Side-chain edits in a minibinder against a Streptomyces STAS domain

A cysteine at the start of a helix sits within the site addressed here, on a STAS domain-containing protein from Streptomyces. The binder is a 75-residue miniprotein. All structures and binding effects are computed predictions and may be mistaken.

Target sequence: MEDQWPAQLENCRVACPAGELDLATTLDFATLLRGTAPAAGADWLIVDLSRVTFMDCSPLRDLCTAWNRSRATGRWTRVVYDQAQIGRLLRLTSLQEQFPRYASIDDAWHEHDIGTAA

Starting binder sequence: NDEREEFYEFILRQLDKLQERLEQARRSGPNSEHAIRYIESQIPFFEDLIKAFRKARDDGNDDKMDINWDRLPDN

Backbone model:
Amino acid sequence: MEDQWPAQLENCRVACPAGELDLATTLDFATLLRGTAPAAGADWLIVDLSRVTFMDCSPLRDLCTAWNRSRATGRWTRVVYDQAQIGRLLRLTSLQEQFPRYASIDDAWHEHDIGTAA
Amino acid sequence: NDEREEFYEFILRQLDKLQERLEQARRSGPNSEHAIRYIESQIPFFEDLIKAFRKARDDGNDDKMDINWDRLPDN
């Protein structure tokens, strides 16, 4: 059905930052989101925020830029988080529709596979 | 409401810190150019957040910010 979807998880980039994502660290985060694509030309991206301990607004710009890159080629950027603080940040900035919550990397990737059940 | 006002003040503090970091980076010599460009790219993003937050509050539509996330500047 979706011939642009990856057949295997290794065709999807996975970024796993840890610690604080704030003004001091978001350049490294931006670099991580841009430069970890072993699958040439593919912009299916999972950003696993589950090890992030604090997040201010600065990484939101980088997430939105990645989302825009994915969307420009018919792909997606999905985020994994469980922290209430991250959910609150996305709600207060009206980004919940762009970044719905996925509980795990597997859940983020399987949305394509599970979506065939109707 | 109190949650939105606290968040707005949080954004303002981040912009203040960002401007301070920019001034510090400009004083740190020639190896700071990459950091300077990144910090400079973040300032308009925070200014747009502030503007959108004010507009949502003034229009009485606190649940929806009017930011064009699709056209963020590249740096």
């Amino acid at each position: 059905m979706e011939d642009q979807w990856p057949a295997q998880l290794e065709n999807c980039r996975v970024a796993c930052p840890a610690g604080e994502l704030d003004l001091a660290t978001t350049l490294d985060f931006a670099t991580l989101l841009r430069g970890t694509a072993p699958a040439a030309g593919a912009d299916w991206l999972i950003v696993d925020l589950s090890r992030v301990t604090f997040m201010d607004c600065s990484p939101l710009r980088d997430l939105c830029t990645a989302w825009n890159r994915s969307r420009a080629t018919g792909r997606w950027t999905r985020v994994v988080y469980d922290q209430a603080q991250i959910g609150r940040l996305l709600r207060l900035t009206s980004l919940q529709e762009q970044f719905p919550r996925y509980a795990s990397i597997d859940d983020a990737w399987h949305e394509h596979d599970i979506g065939t059940a109707a | 409401n109190d949650e939105r006002e606290e968040f707005y003040e949080f954004i303002l503090r981040q912009l203040d810190k960002l401007q301070e970091r920019l001034e510090q980076a400009r004083r740190s010599g020639p190896n700071s150019e990459h950091a300077i460009r990144y910090i400079e790219s973040q300032i308009p993003f925070f200014e747009d957040l502030i503007k959108a937050f004010r507009k949502a509050r003034d229009d009485g539509n606190d649940d929806k910010m009017d930011i064009n996330w699709d056209r963020l500047p590249d740096n």

At the outset, binder helices 1 and 2 meet around target C57, and the binder's C-terminal loop runs past target R61, C64 and T93. Edits always name binder residues, and each variant is built on and compared with the best design so far, the incumbent.

The I11->S variant is predicted to engage the target far less strongly than the starting design. I11, in helix 1, only grazes target C57, and serine makes no lasting contact. Binder Q14 also loses its hydrogen bond to the C57 backbone, and F7 leaves target T93. Isoleucine probably supports these neighbours with nonpolar bulk that serine lacks.

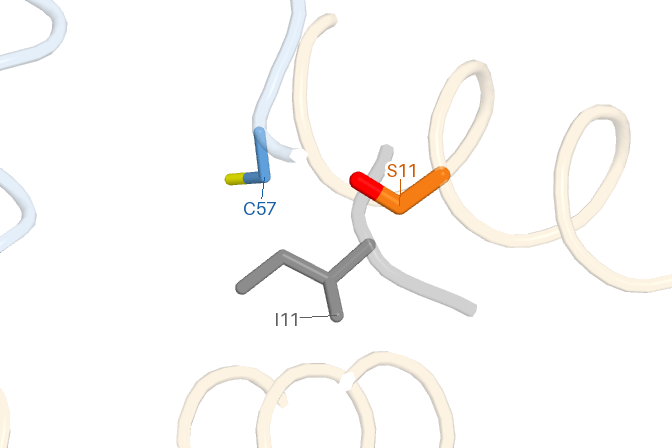
I11->S beside target C57, with the old side chain gray, the new one orange and target residues blue. Throughout, dashed lines are the polar contacts of just the one model drawn; some don't hold up in repeat predictions, and the text doesn't count them.

The variant pairing D70->Y with D74->N shows essentially unchanged predicted binding. In the loop, tyrosine replaces a salt bridge to target R71 with a glancing contact, and asparagine drops a faint contact with target T65. Neither acid appears essential.

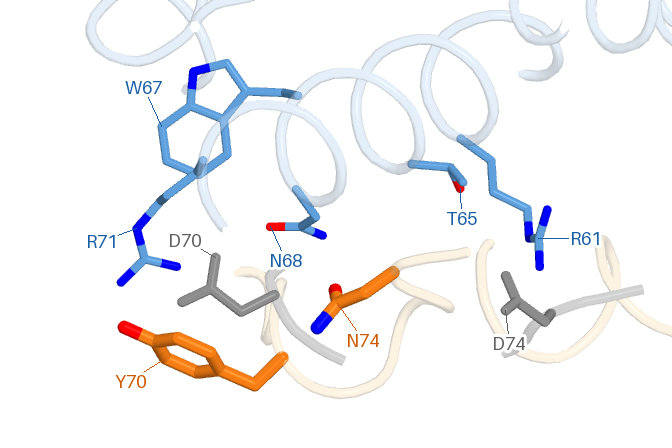
D70->Y and D74->N with target R61, T65, W67, N68 and R71.

The computed outcome for S41->A is a gain over the incumbent. S41, in helix 2, merely brushes target R61, whereas A41 hydrogen-bonds to it through the backbone. Alanine favors helices more than serine does and may steady this segment against the arginine. The edit is carried forward.

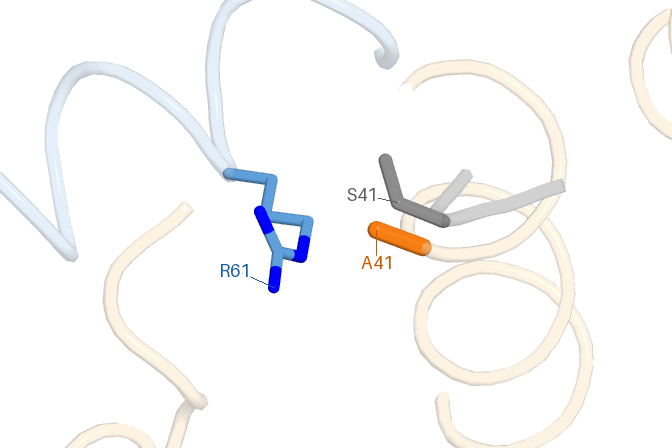
S41->A beside target R61.

The W69->Y variant is predicted to bind more strongly than the incumbent. Tyrosine keeps this loop position against target C64 and L95 and preserves hydrogen bonds to N68 and the T93 backbone, but gives up tryptophan's packing with T93 and Q98. The smaller ring may fit more easily, although the contacts alone do not explain the gain. The edit is retained.

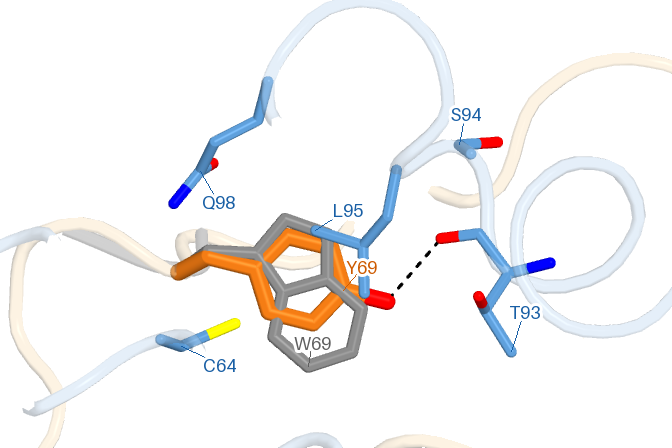
W69->Y with target C64, T93, S94, L95 and Q98.

The Q42->M variant shows about the same modelled binding. Methionine in helix 2 still lies against target S58 and R61 but cannot make glutamine's hydrogen bond to the S58 backbone. Filling this space may matter more than the bond. Q42 stays.

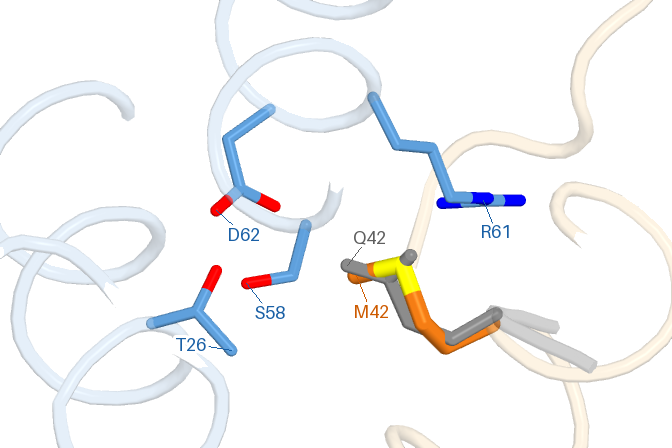
Q42->M with target T26, S58, R61 and D62.

For L49->Y, the predicted outcome is a large loss. The helix 2 leucine rests against target C57, while tyrosine reaches instead to T93 and hydrogen-bonds to the L92 backbone. Binder F10 moves off target F54 and D56 toward C57, suggesting that the larger ring disturbs the packing of the two helices against the site.

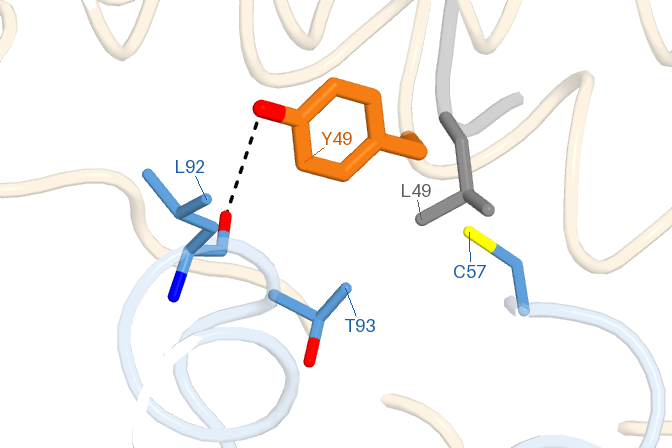
L49->Y with target C57, L92 and T93.

The K64->E variant is expected to engage the target about as strongly as the incumbent. This loop lysine only skims target S94, and glutamate has no persistent partner, which may explain why reversing the charge matters so little.

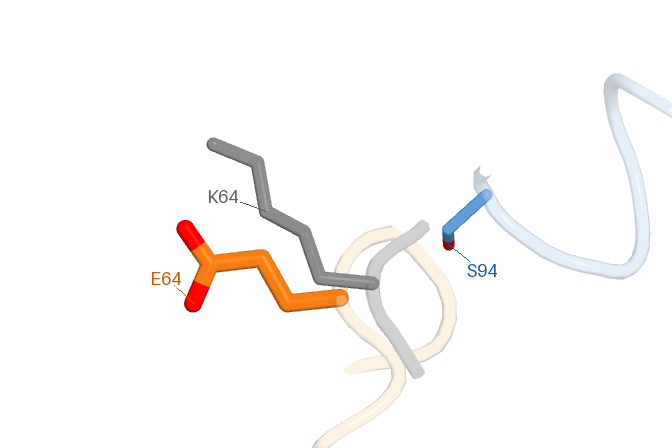
K64->E near target S94.

The variant combining F7->R and Y38->N shows much poorer predicted binding. In helix 1, F7 contacts target C57, L89, L92 and T93; arginine keeps only L92 and adds a hydrogen bond to the R91 backbone. In helix 2, Y38 lies along target T26, L27, A30 and D62, hydrogen-bonding to T26 and D62; asparagine instead bonds to the L23 backbone. The binder shifts on the target. Polar groups seem poor substitutes for these broad aromatic surfaces, but the two effects cannot be separated.

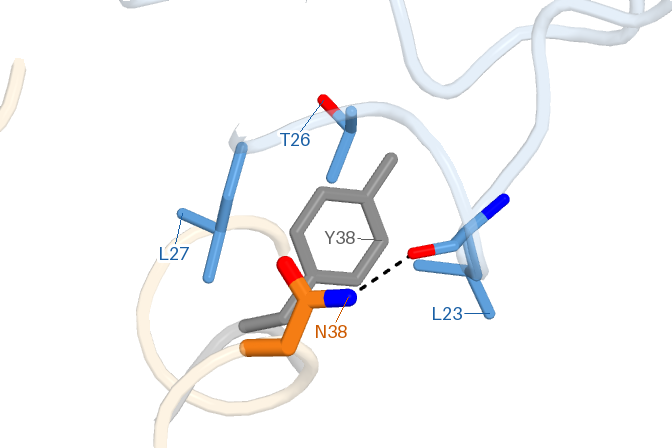
Y38->N with target L23, T26 and L27, the old binder laid onto the new pose.

The computed outcome for Q14->A with M65->I is a wash. Alanine in helix 1 gives up contact with target D56 and the hydrogen bond to the C57 backbone. Isoleucine in the loop, like methionine, touches target T93 and bonds to S94 through its backbone. Binder I11 gains contact with C57, and K64 forms a salt bridge with target E97. Gains and losses may cancel, and neither edit is kept.

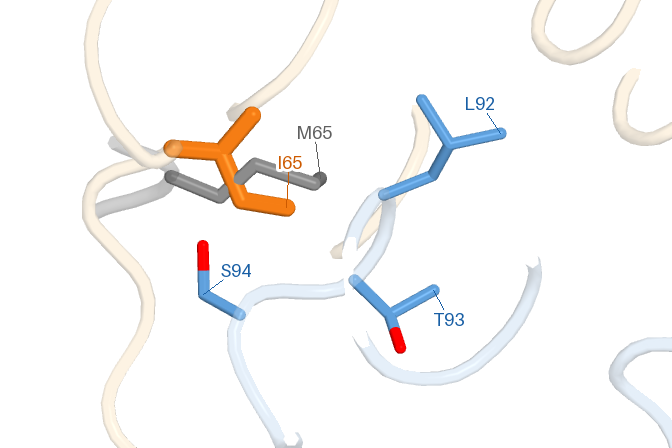
M65->I with target L92, T93 and S94.

The variant carrying K17->Y and L49->A is predicted to bind far more weakly than the incumbent. K17, in helix 1, normally meets target L23, and L49 meets C57. The variant cannot be placed reliably, so its contacts are unknown. Alanine could leave a gap beside C57, but the tyrosine may equally be responsible.

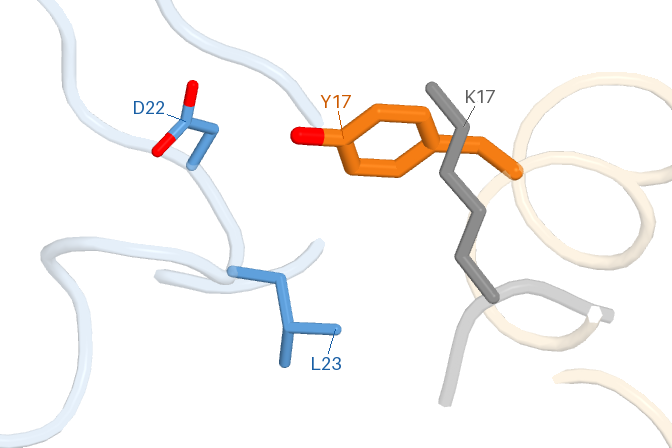
K17->Y near target D22 and L23.

The P73->K variant shows no appreciable change in predicted binding. This loop position hydrogen-bonds to target R61 through its backbone, which lysine does as well as proline.

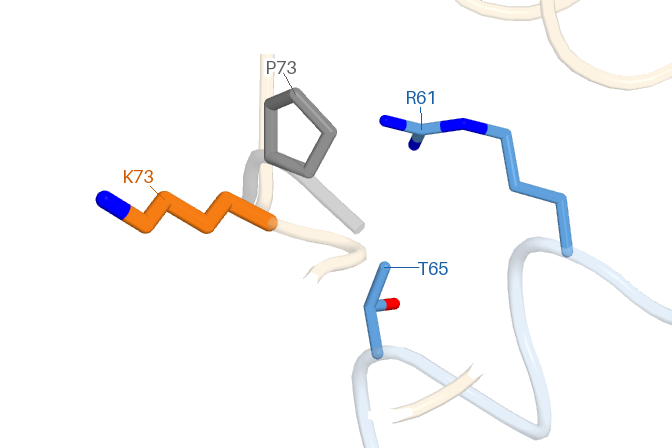
P73->K with target R61 and T65.

For F46->P, the modelled outcome is a large loss. Phenylalanine covers target C57 and S58, while proline holds neither. Earlier in helix 2, H34 leaves target L27 and Y38 loses a hydrogen bond to T26. Proline lacks the amide hydrogen that a helix needs, so it probably distorts the helix as well as removing the ring.

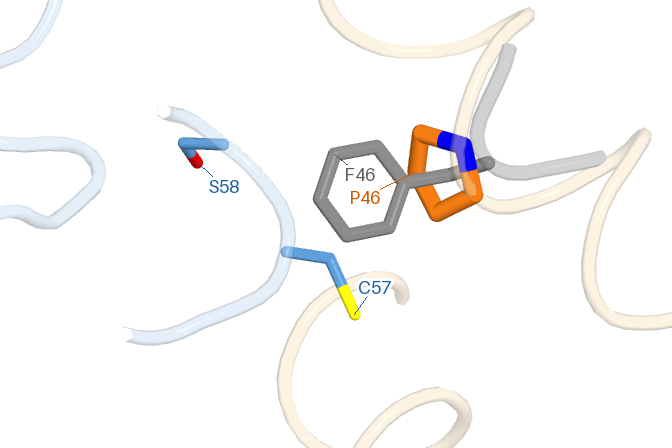
F46->P with target C57 and S58.

The variant joining M65->I and N75->V is predicted to engage the target more strongly than the incumbent. I65 preserves the contacts with target T93 and S94, and the terminal valine, like asparagine, only brushes R34 and R61. The binder's I11 gains contact with target C57, L49 with T93, and K64 forms a salt bridge with E97. The I11 and K64 changes also accompanied I65 earlier, hinting that the branched side chain repositions the loop, but neither edit is tested alone. Both are carried forward.

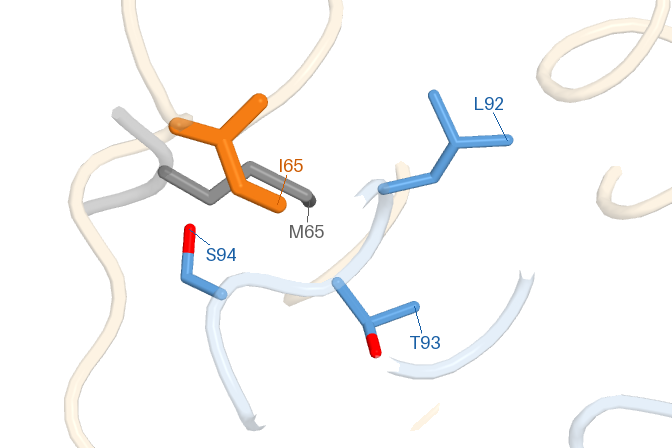
M65->I with target L92, T93 and S94.

The P73->Q variant shows similar computed binding. Glutamine, like lysine, keeps the backbone hydrogen bond to target R61, suggesting again that the side chain contributes little.

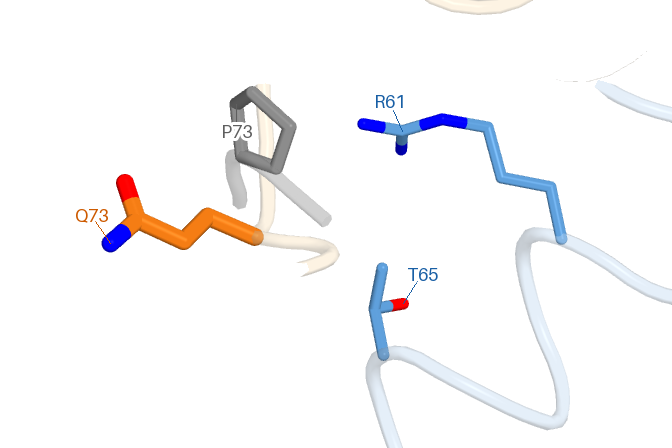
P73->Q with target R61 and T65.

The predicted outcome for R21->V is neither gain nor loss. The helix 1 arginine lies against target L23 and A24, and the shorter valine reaches neither. These peripheral contacts appear dispensable.

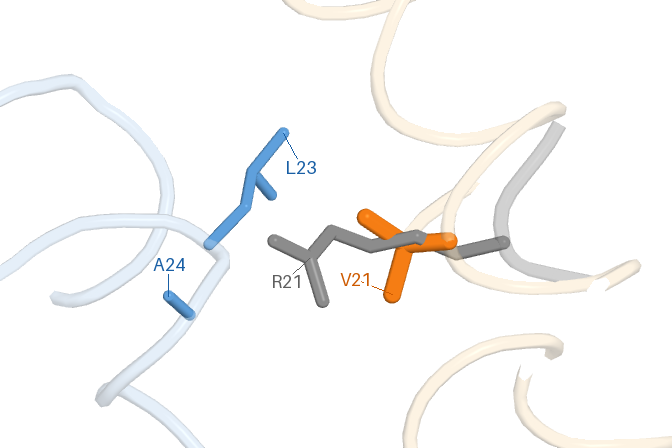
R21->V with target L23 and A24.

The R21->W variant is expected to bind about as strongly as the incumbent. Tryptophan trades target L23 and A24 for T26. With long, short and aromatic side chains all tolerated, this position seems permissive.

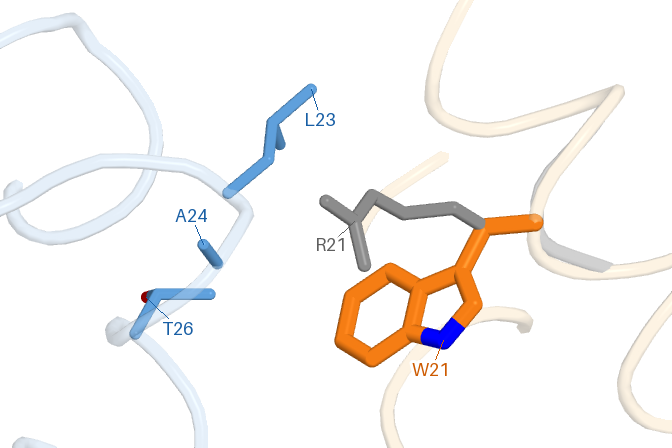
R21->W with target L23, A24 and T26.

The variant with K64->Q and D70->T shows little change in predicted binding. Neutral glutamine loses the salt bridge to target E97 and loosens contact with S94, while threonine, like aspartate, only grazes N68. The bridge is therefore unlikely to explain the earlier gain by itself.

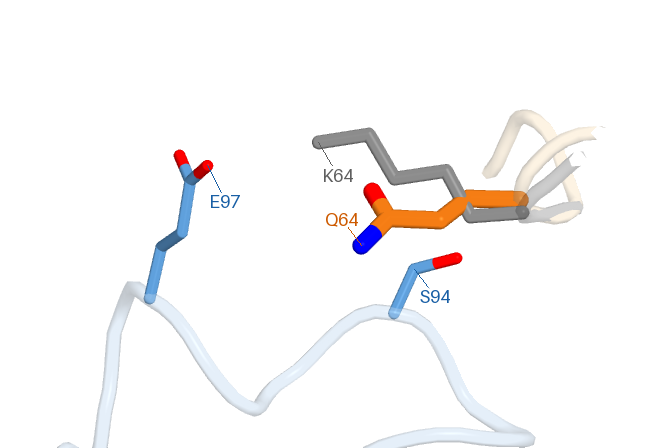
K64->Q with target S94 and E97.

The modelled outcome for F7->L with D74->P is a wash. Leucine keeps target L89 and L92 but no longer reaches C57 or T93, and proline gives up salt bridges to R34 and R69. Binder Q14 exchanges its bond to the C57 backbone for bonds to D56 and S58. Unlike arginine, leucine preserves a nonpolar contact, which may be enough. The incumbent stands.

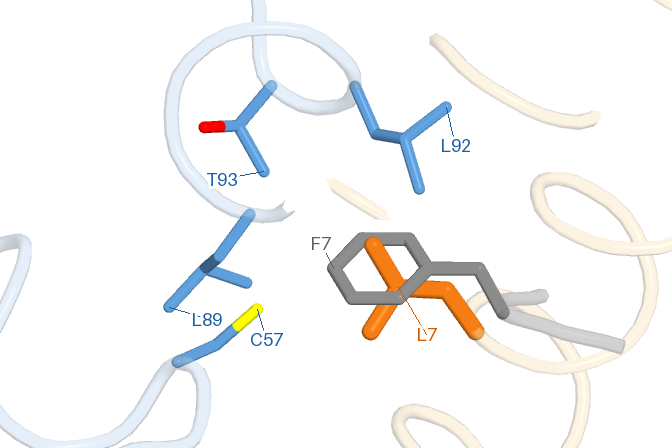
F7->L with target C57, L89, L92 and T93.

The best design overall carries S41->A, W69->Y, M65->I and N75->V. It is predicted to bind far better than the starting design, with a confidently modelled interface.

Final binder sequence: NDEREEFYEFILRQLDKLQERLEQARRSGPNSEHAIRYIEAQIPFFEDLIKAFRKARDDGNDDKIDINYDRLPDV

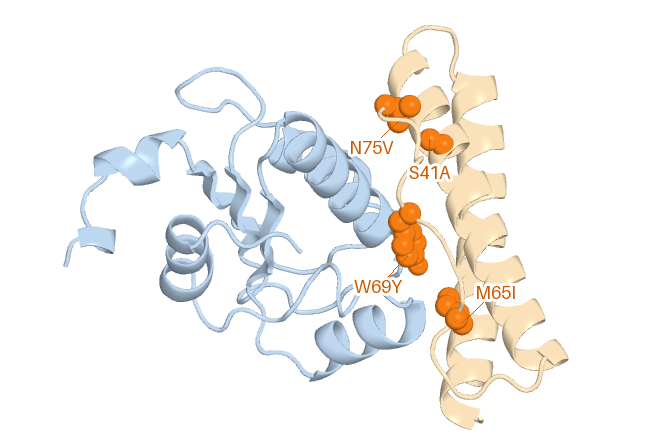
The final complex, with the target pale blue, the binder pale orange and side chains that differ from the start as orange spheres.

The predictions favor a closely fitted nonpolar cover around target C57, supplied by binder I11, F46 and L49, with phenylalanine or possibly leucine at 7 against target L89 and L92. Binder Y38 spans the patch around target T26 and D62, though its contribution is not isolated. Alanine is preferred to serine at 41, beside target R61, and tyrosine to tryptophan at 69, against target C64 and L95. Isoleucine at 65 and valine at 75 are favored as a pair. Binder positions 21, 42, 64, 70, 73 and 74 tolerate the substitutions tried, and the loop's salt bridges appear optional. The predictions argue against a small polar residue at 11, a bulky ring at 49, proline at 46 within helix 2, polar replacements for F7 and Y38 together, and tyrosine at 17 combined with alanine at 49.